The target is a DUF2004 domain-containing protein from Neisseria, possibly a single domain of it.

Target sequence: MDAFAAFLSELEKADDAARAALTEYLKRDSRYIDFHTEDTQTSRDAAKFVRTMQLIYISLWAKNPAFAVMDYMPANIESDEILAVKLHLDGSIFSIDWES

Starting nanobody (VHH) binder, numbered sequentially along the chain: EVQLVESGGGLVQPGGSLRLSCAASGFWFLVIAMSWVRQAPGKGLEWIGRIIVLGGTNYNPSLKSLVTISRDNSKNTLYLQMNSLRAEDTATYYCATALSPRVGIEGLKYWGQGTTVTVSS

A model of the two together, with the target as the first chain:
Amino acid sequence: MDAFAAFLSELEKADDAARAALTEYLKRDSRYIDFHTEDTQTSRDAAKFVRTMQLIYISLWAKNPAFAVMDYMPANIESDEILAVKLHLDGSIFSIDWES
Amino acid sequence: EVQLVESGGGLVQPGGSLRLSCAASGFWFLVIAMSWVRQAPGKGLEWIGRIIVLGGTNYNPSLKSLVTISRDNSKNTLYLQMNSLRAEDTATYYCATALSPRVGIEGLKYWGQGTTVTVSS
Repeated sequence: MDAFAAFLSELEKADDAARAALTEYLKRDSRYIDFHTEDTQTSRDAAKFVRTMQLIYISLWAKNPAFAVMDYMPANIESDEILAVKLHLDGSIFSIDWES
Repeated sequence: EVQLVESGGGLVQPGGSLRLSCAASGFWFLVIAMSWVRQAPGKGLEWIGRIIVLGGTNYNPSLKSLVTISRDNSKNTLYLQMNSLRAEDTATYYCATALSPRVGIEGLKYWGQGTTVTVSS
């Protein structure tokens, strides 16, 4: 099976892992949440914020080694600000980057 | 080459229903958000809604009760189900995508030719 096809066959697992990693990222760095809210500390709950985010795009890179990028954005917010979760094709996460 | 081809338009009576299809090729359909947009004669573009990678949907609030967006990843096909159609729903209906994480209508780069829906008694 093509490695990209294998990765995509397990996409729900990859999404779960990515959201767990995003939660830890946002607990350690509140800048992304702060940018999208002007509110009190209660708006900074990382887990609740991640539940509002949508997986909107997946890119697959044929680099050596190949990898995937899963792009997340808040729901119902007009924003060009993306949290990109970068994964090896086995589903393990190696980077989260704020991109715009 | 990216191609989007809409179909299923036609003449329908008020109160009727219609399902539009959008056949996609030239890219991995599974990995992107897909949008529907319409344009009534003499009017601007009106965003209808989108379906995202894992099946969630977002709709224009003014149209939410009239439309349902779905996708069949095994057929590379996007659908728009419309119910309780009115004369003001007469428009050309387009499927579109950005092939990127952009979410607004201005970020949609790839468009089909459109399919025309006429709601008339």

Nothing here rests on binding measurements: every structure and every outcome is a prediction.

What does N58E do in the binder's CDR2? Predicted affinity stays about the same, and the starting design is kept. The asparagine hydrogen-bonds to Q54 on a target strand. Glutamate keeps that bond, rests against Q54 and adds a bond to the backbone of target N76, while binder V53 loses contact with target I58. The added polar contact brings no net benefit.

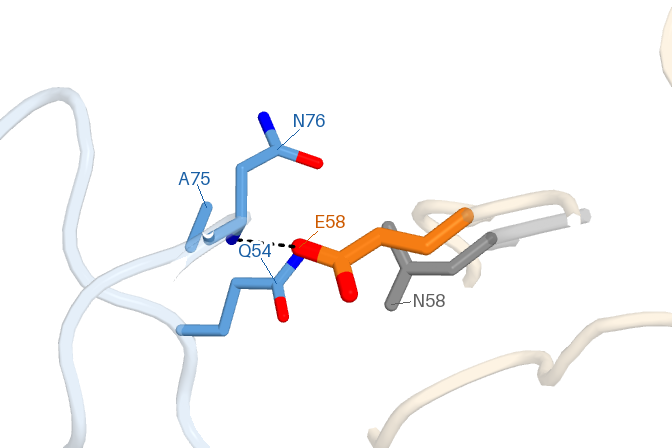
N58E beside target Q54, A75 and N76, with the old side chain in gray, the new one in orange and target residues in blue. Throughout, dashed lines are the polar contacts of just the one model drawn; the text counts only contacts that most of the models share.

How does a nonpolar residue fare there, in N58V? Computed binding again holds level, so N58 stays. Valine cannot make the side-chain hydrogen bond and only grazes target Q54 and N76, while binder V103 gains contact with target I56. The bond to Q54 appears dispensable.

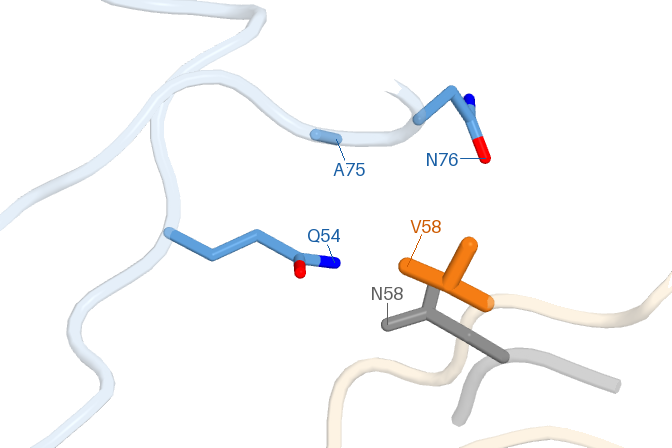
N58V with target Q54, A75 and N76.

What comes of shrinking a CDR1 side chain with W28L? Predicted affinity rises sharply, making this the best design so far. Tryptophan lies against target F4, the helix residue L8 and the strand residue L60, whereas leucine only brushes L8 and L60. In CDR2, however, binder I52 now meets target L55, and binder V53 forms a backbone hydrogen bond with it. The bulky ring may have kept the rest of the binder from settling well.

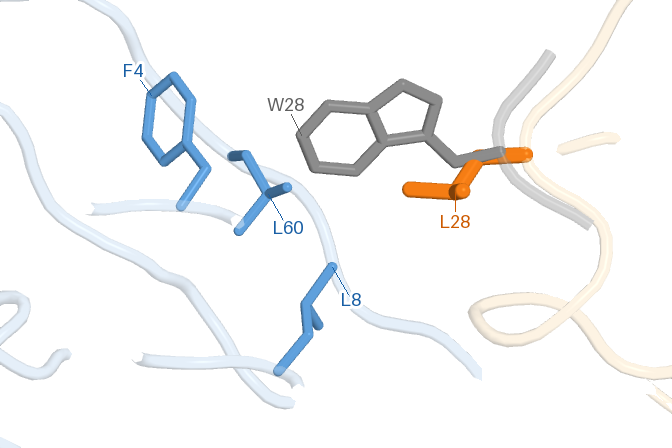
W28L near target F4, L8 and L60.

What happens when V53T puts a hydroxyl into CDR2? The result is a large predicted loss. Besides its backbone bond to target L55, valine nestles against the strand residues L55, I56 and I58. The threonine variant cannot be placed reliably on the target, so its contacts are unknown. Since the two side chains are similar in shape, the likely cost is a polar group in hydrophobic surroundings.

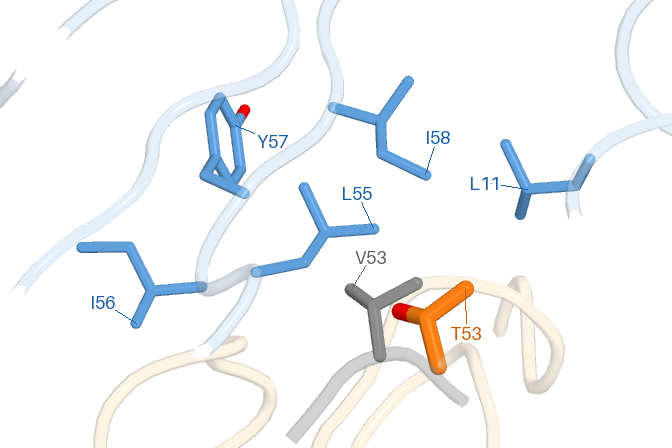
V53T among target L11, L55, I56, Y57 and I58.

How does CDR3 respond to L99Y? Computed binding goes down. Leucine and tyrosine both make only glancing contact with target Y57, so the new ring finds no substantial packing with that aromatic neighbour. The contacts do not explain the loss.

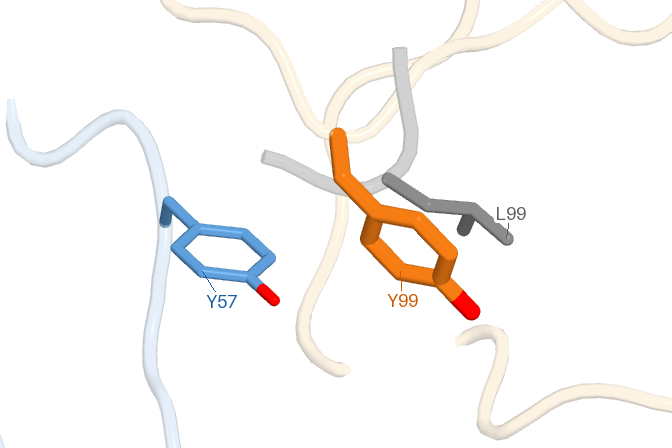
L99Y next to target Y57.

What about removing the neighbouring side chain with S100G? This gives a predicted gain, and the edit is carried forward with W28L. Serine skims target Y57, and glycine skims I56 and Y57. Nearby, binder R102 gains packing with target I82 and a hydrogen bond to the backbone of the target's own S100, although the binder's I52 contact and V53 backbone bond with target L55 disappear. Glycine's small size and backbone freedom may let CDR3 sit more comfortably.

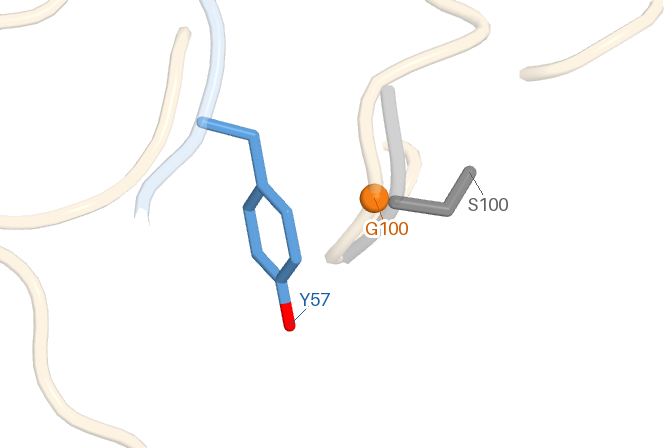
S100G next to target Y57.

What does V31M change in CDR1? Predicted affinity falls steeply. Valine sits against target L8 and I58 and pairs its backbone with I58. Methionine keeps all of this and also reaches target S59 and L60. Elsewhere, binder V53 regains its backbone bond and binder R102 loses its hydrogen bond. Touching more of the target is no help here, perhaps because a long, flexible chain fits poorly where compact valine supports strand pairing.

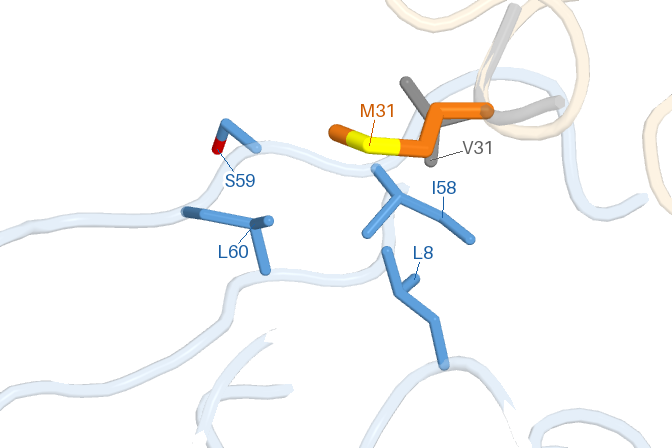
V31M with target L8, I58, S59 and L60.

Does one extra carbon in CDR3, from V103I, make a difference? It does: computed binding goes down. Either side chain rests on target I56, but with isoleucine, binder R102 no longer lies against target I82, while binder V53 recovers its backbone bond to target L55. The added bulk may nudge CDR3 out of position.

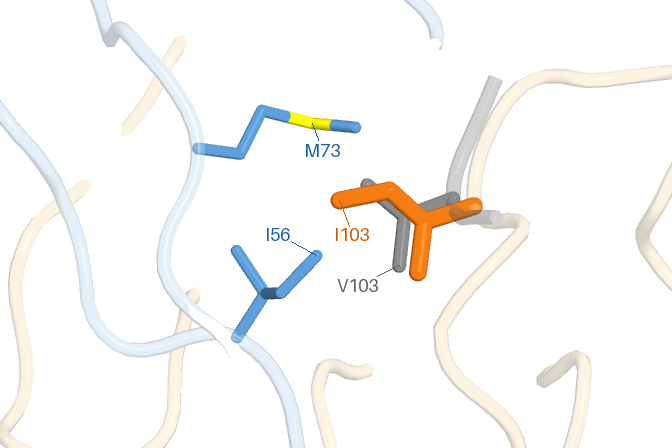
V103I near target I56 and M73.

What follows when G100I gives that CDR3 position a branched side chain? A large predicted loss follows. Glycine has only slight contact with target I56 and Y57, and the isoleucine variant yields no dependable model of the complex. Together with the advantage of glycine over serine, this suggests that the loop has little room here or needs a flexible backbone.

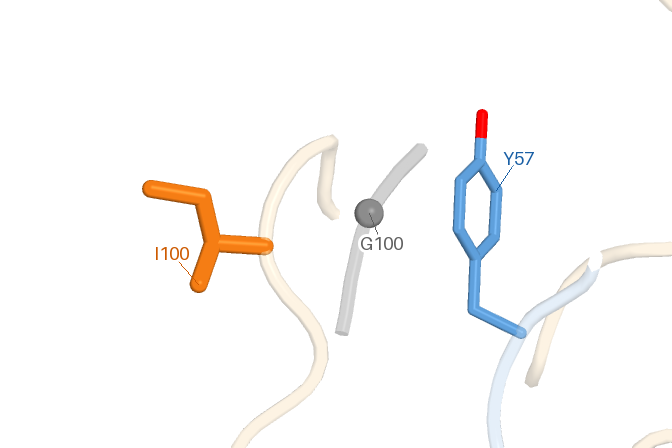
G100I beside target Y57.

How does the smaller, more polar residue of I52T do in CDR2? Predicted affinity falls. Threonine leans on target Q54 just as isoleucine does, and binder V53 regains its backbone bond to target L55, but binder R102 loses both its packing with target I82 and its bond to target S100. Threonine may simply offer too little nonpolar surface to this strand.

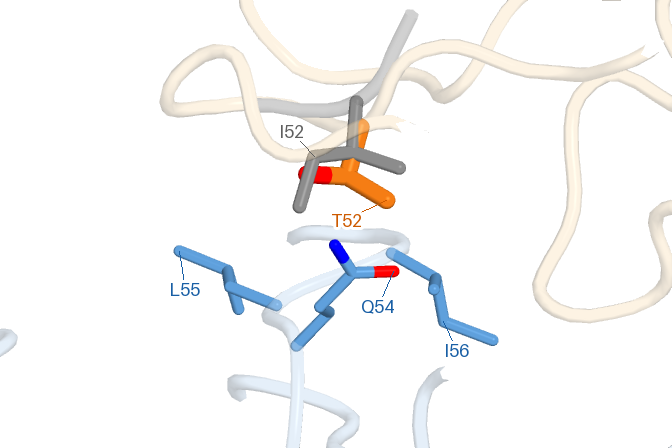
I52T with target Q54, L55 and I56.

What is the effect of an aromatic ring in CDR1, through L30F? Computed binding goes down a long way. Both leucine and phenylalanine contact L8 on the target helix, but with the ring present, binder V31 loses its own contact with L8. A plausible reading is that the larger residue disturbs its neighbour's fit against the helix.

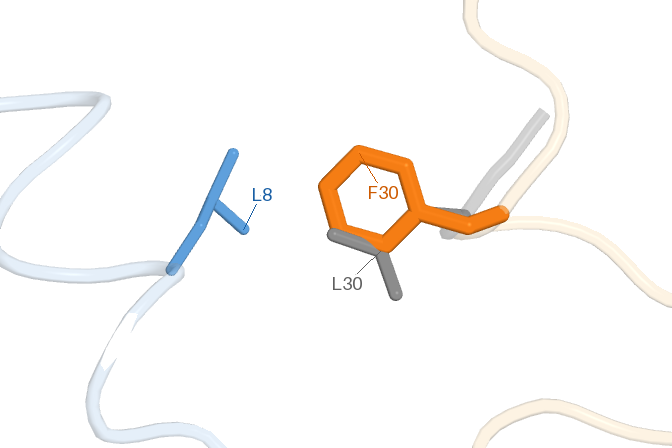
L30F next to target L8.

What does P101R do by bringing a positive charge into CDR3? Predicted affinity is essentially unchanged, and proline is retained. Proline lies against target Y57, D71 and I82. Arginine gives up Y57, keeps the other two and forms salt bridges with target D71 and E99. Binder R102 loses its packing with target I82, while the binder's I52 contact and V53 backbone bond with target L55 return. The charge pairs may just offset the lost packing.

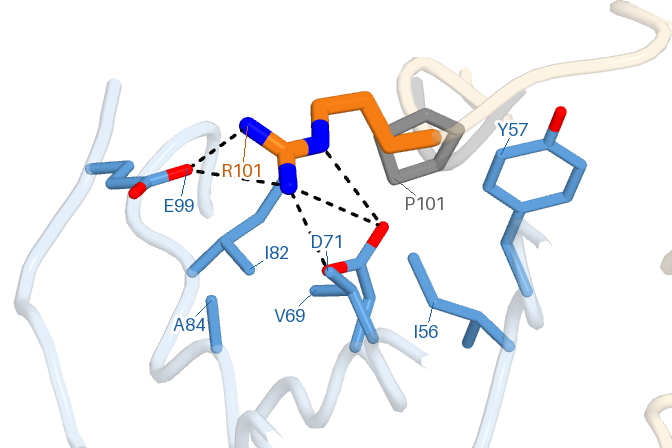
P101R among target I56, Y57, V69, D71, I82, A84 and E99.

How does an aromatic ring fare in CDR2, with I52Y? Predicted affinity rises, and the edit joins W28L/S100G in the best design so far. Isoleucine contacts only target Q54, while tyrosine spans Q54, I56 and the loop residue A75. Binder A33 now meets target I56, binder V53 bonds to the backbone of target L55, and binder N58 moves its hydrogen bond from target Q54 to the backbone of A75. Binder R102 loses its contacts with target I82 and S100, but broader coverage of the strand seems to outweigh that.

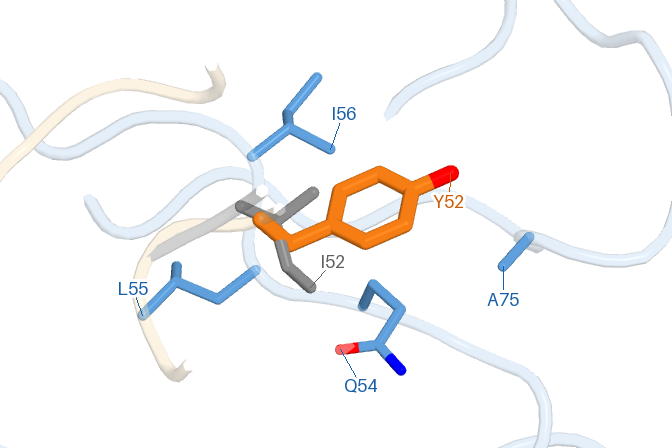
I52Y with target Q54, L55, I56 and A75.

What about lengthening the next residue with V53L? The edit brings a predicted loss. Valine contacts target L55 and I56, and leucine extends this to Y57 and I58, but the backbone bond to L55 is gone. Binder A33 also loses its packing and backbone bond with target I56, although binder R102 picks up target D80 and I82. The longer side chain probably holds the binder's backbone away from the target strand.

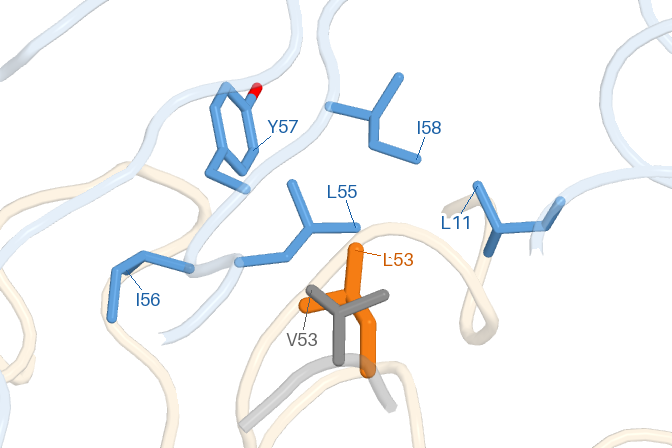
V53L among target L11, L55, I56, Y57 and I58.

Where does G100L leave the design? Computed binding goes down. Like glycine, leucine hardly reaches target Y57, and the only added contact is between binder P101 and target I56. The contacts offer no clear cause, though the result fits the idea that CDR3 prefers glycine's compactness or flexibility here.

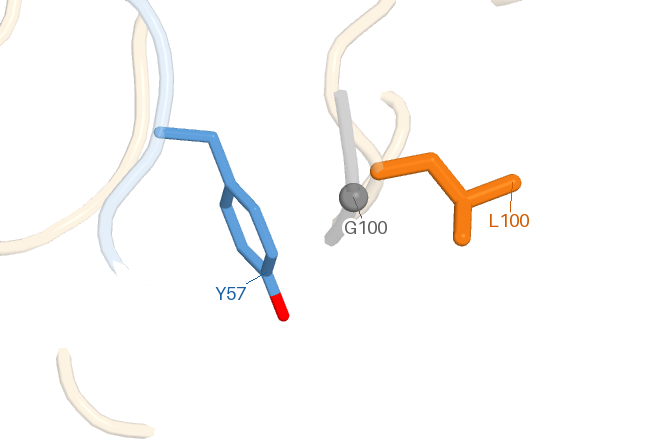
G100L beside target Y57.

What happens when Y52K exchanges the CDR2 ring for a charged chain? Predicted affinity falls by a wide margin. Tyrosine covers target Q54, I56 and A75, whereas no trustworthy binding arrangement emerges with lysine. A flexible, charged side chain is presumably a poor substitute for a broad ring on this partly hydrophobic patch.

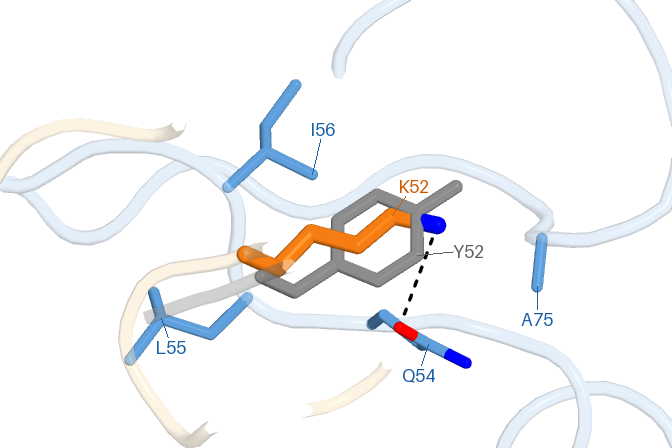
Y52K with target Q54, L55, I56 and A75.

Does a negative charge from N58D matter now that binder Y52 is in place? There is no clear predicted gain or loss, so asparagine remains. Its amide can donate a hydrogen bond to the backbone of target A75, while aspartate lacks that donor and simply rests against A75. As with glutamate and valine, the position seems tolerant.

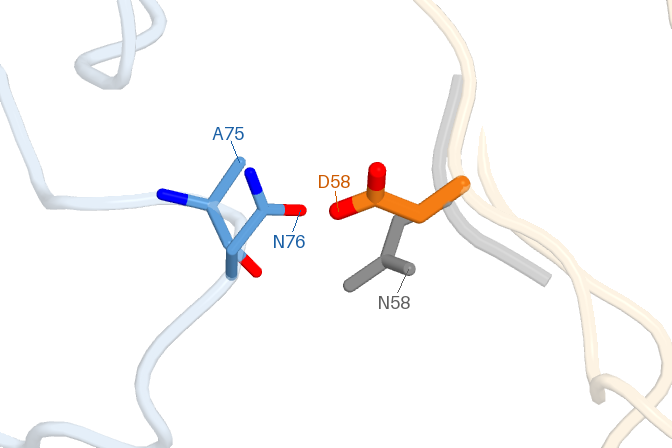
N58D near target A75 and N76.

How does CDR3 take the exchange of proline for leucine in P101L? Computed binding goes down sharply. Proline sits against target Y57, D71 and I82, all on strands, whereas leucine gives up all three and only brushes target I56. Binder V103 also loses its packing with I56. Arginine, which holds level at this position, keeps D71 and I82 and adds salt bridges, so the likely cost here is losing that patch with nothing to make up for it.

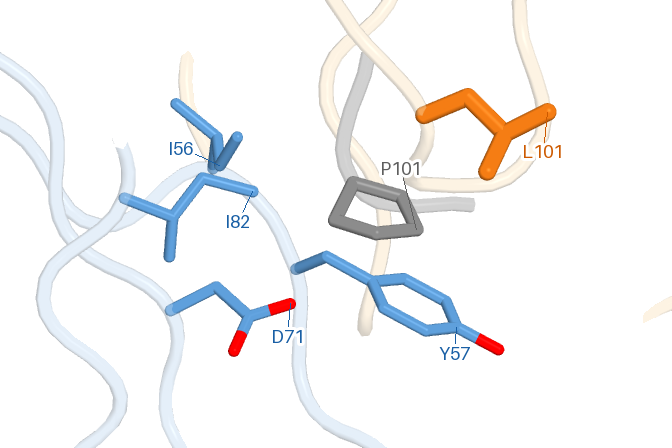
P101L among target I56, Y57, D71 and I82.

What does moving a side-chain branch do in CDR3, with L99I? Computed binding stays much as it was, and the edit is not kept. Both isomers only graze target Y57, and binder A33 loses its packing with target I56 at no evident cost. Given the loss with tyrosine, this position may prefer an aliphatic residue of about leucine's size.

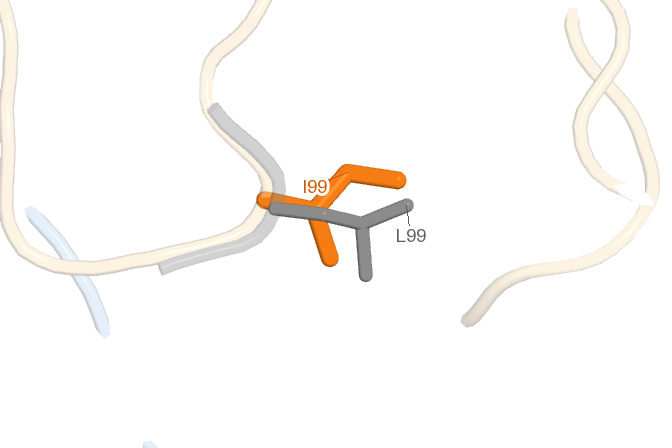
Close-up of L99I, with no target residue near enough to be drawn.

Which design ranks highest overall? It is W28L/I52Y/S100G, whose predicted affinity is far above that of the starting design and whose interface is modelled with confidence.

Final sequence: EVQLVESGGGLVQPGGSLRLSCAASGFLFLVIAMSWVRQAPGKGLEWIGRIYVLGGTNYNPSLKSLVTISRDNSKNTLYLQMNSLRAEDTATYYCATALGPRVGIEGLKYWGQGTTVTVSS

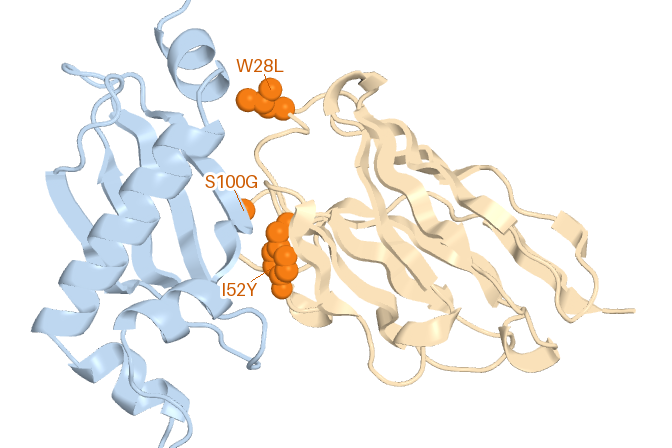
The whole final complex, with the target in pale blue, the binder in pale orange and the side chains that differ from the start as orange spheres.

What, then, does this target want from a binder? The predictions favor backbone pairing along a target strand, surrounded by closely fitted hydrophobic side chains. Binder V31, A33 and V53 make backbone hydrogen bonds with target I58, I56 and L55, respectively, and binder I32 lies against target Y57. On the target helix, binder L30 and V31 cover L8, while binder L54 meets L11 and D15. From CDR3, P101 contacts target Y57, D71 and I82, and binder V103 contacts target I56.

At most tested binder positions, the predictions favor modest size: leucine at 28 and 30, valine at 31, 53 and 103, leucine or isoleucine at 99, and glycine at 100. Position 52 is where a broad ring pays, with tyrosine ahead of isoleucine, threonine and lysine. At 101, proline and arginine do about equally well, and both reach target D71 and I82. Binder position 58 accepts every replacement tried, and extra hydrogen bonding there brings no predicted gain.

The computed results argue against extra bulk at binder positions 28, 30, 31, 53, 99, 100 and 103, against a hydroxyl at 53, against leucine at 101, and against a small polar or positively charged residue at 52. A side chain that reaches more of this target can still lower predicted affinity, so it is best judged by how well the neighbouring residues and the paired backbone sit around it.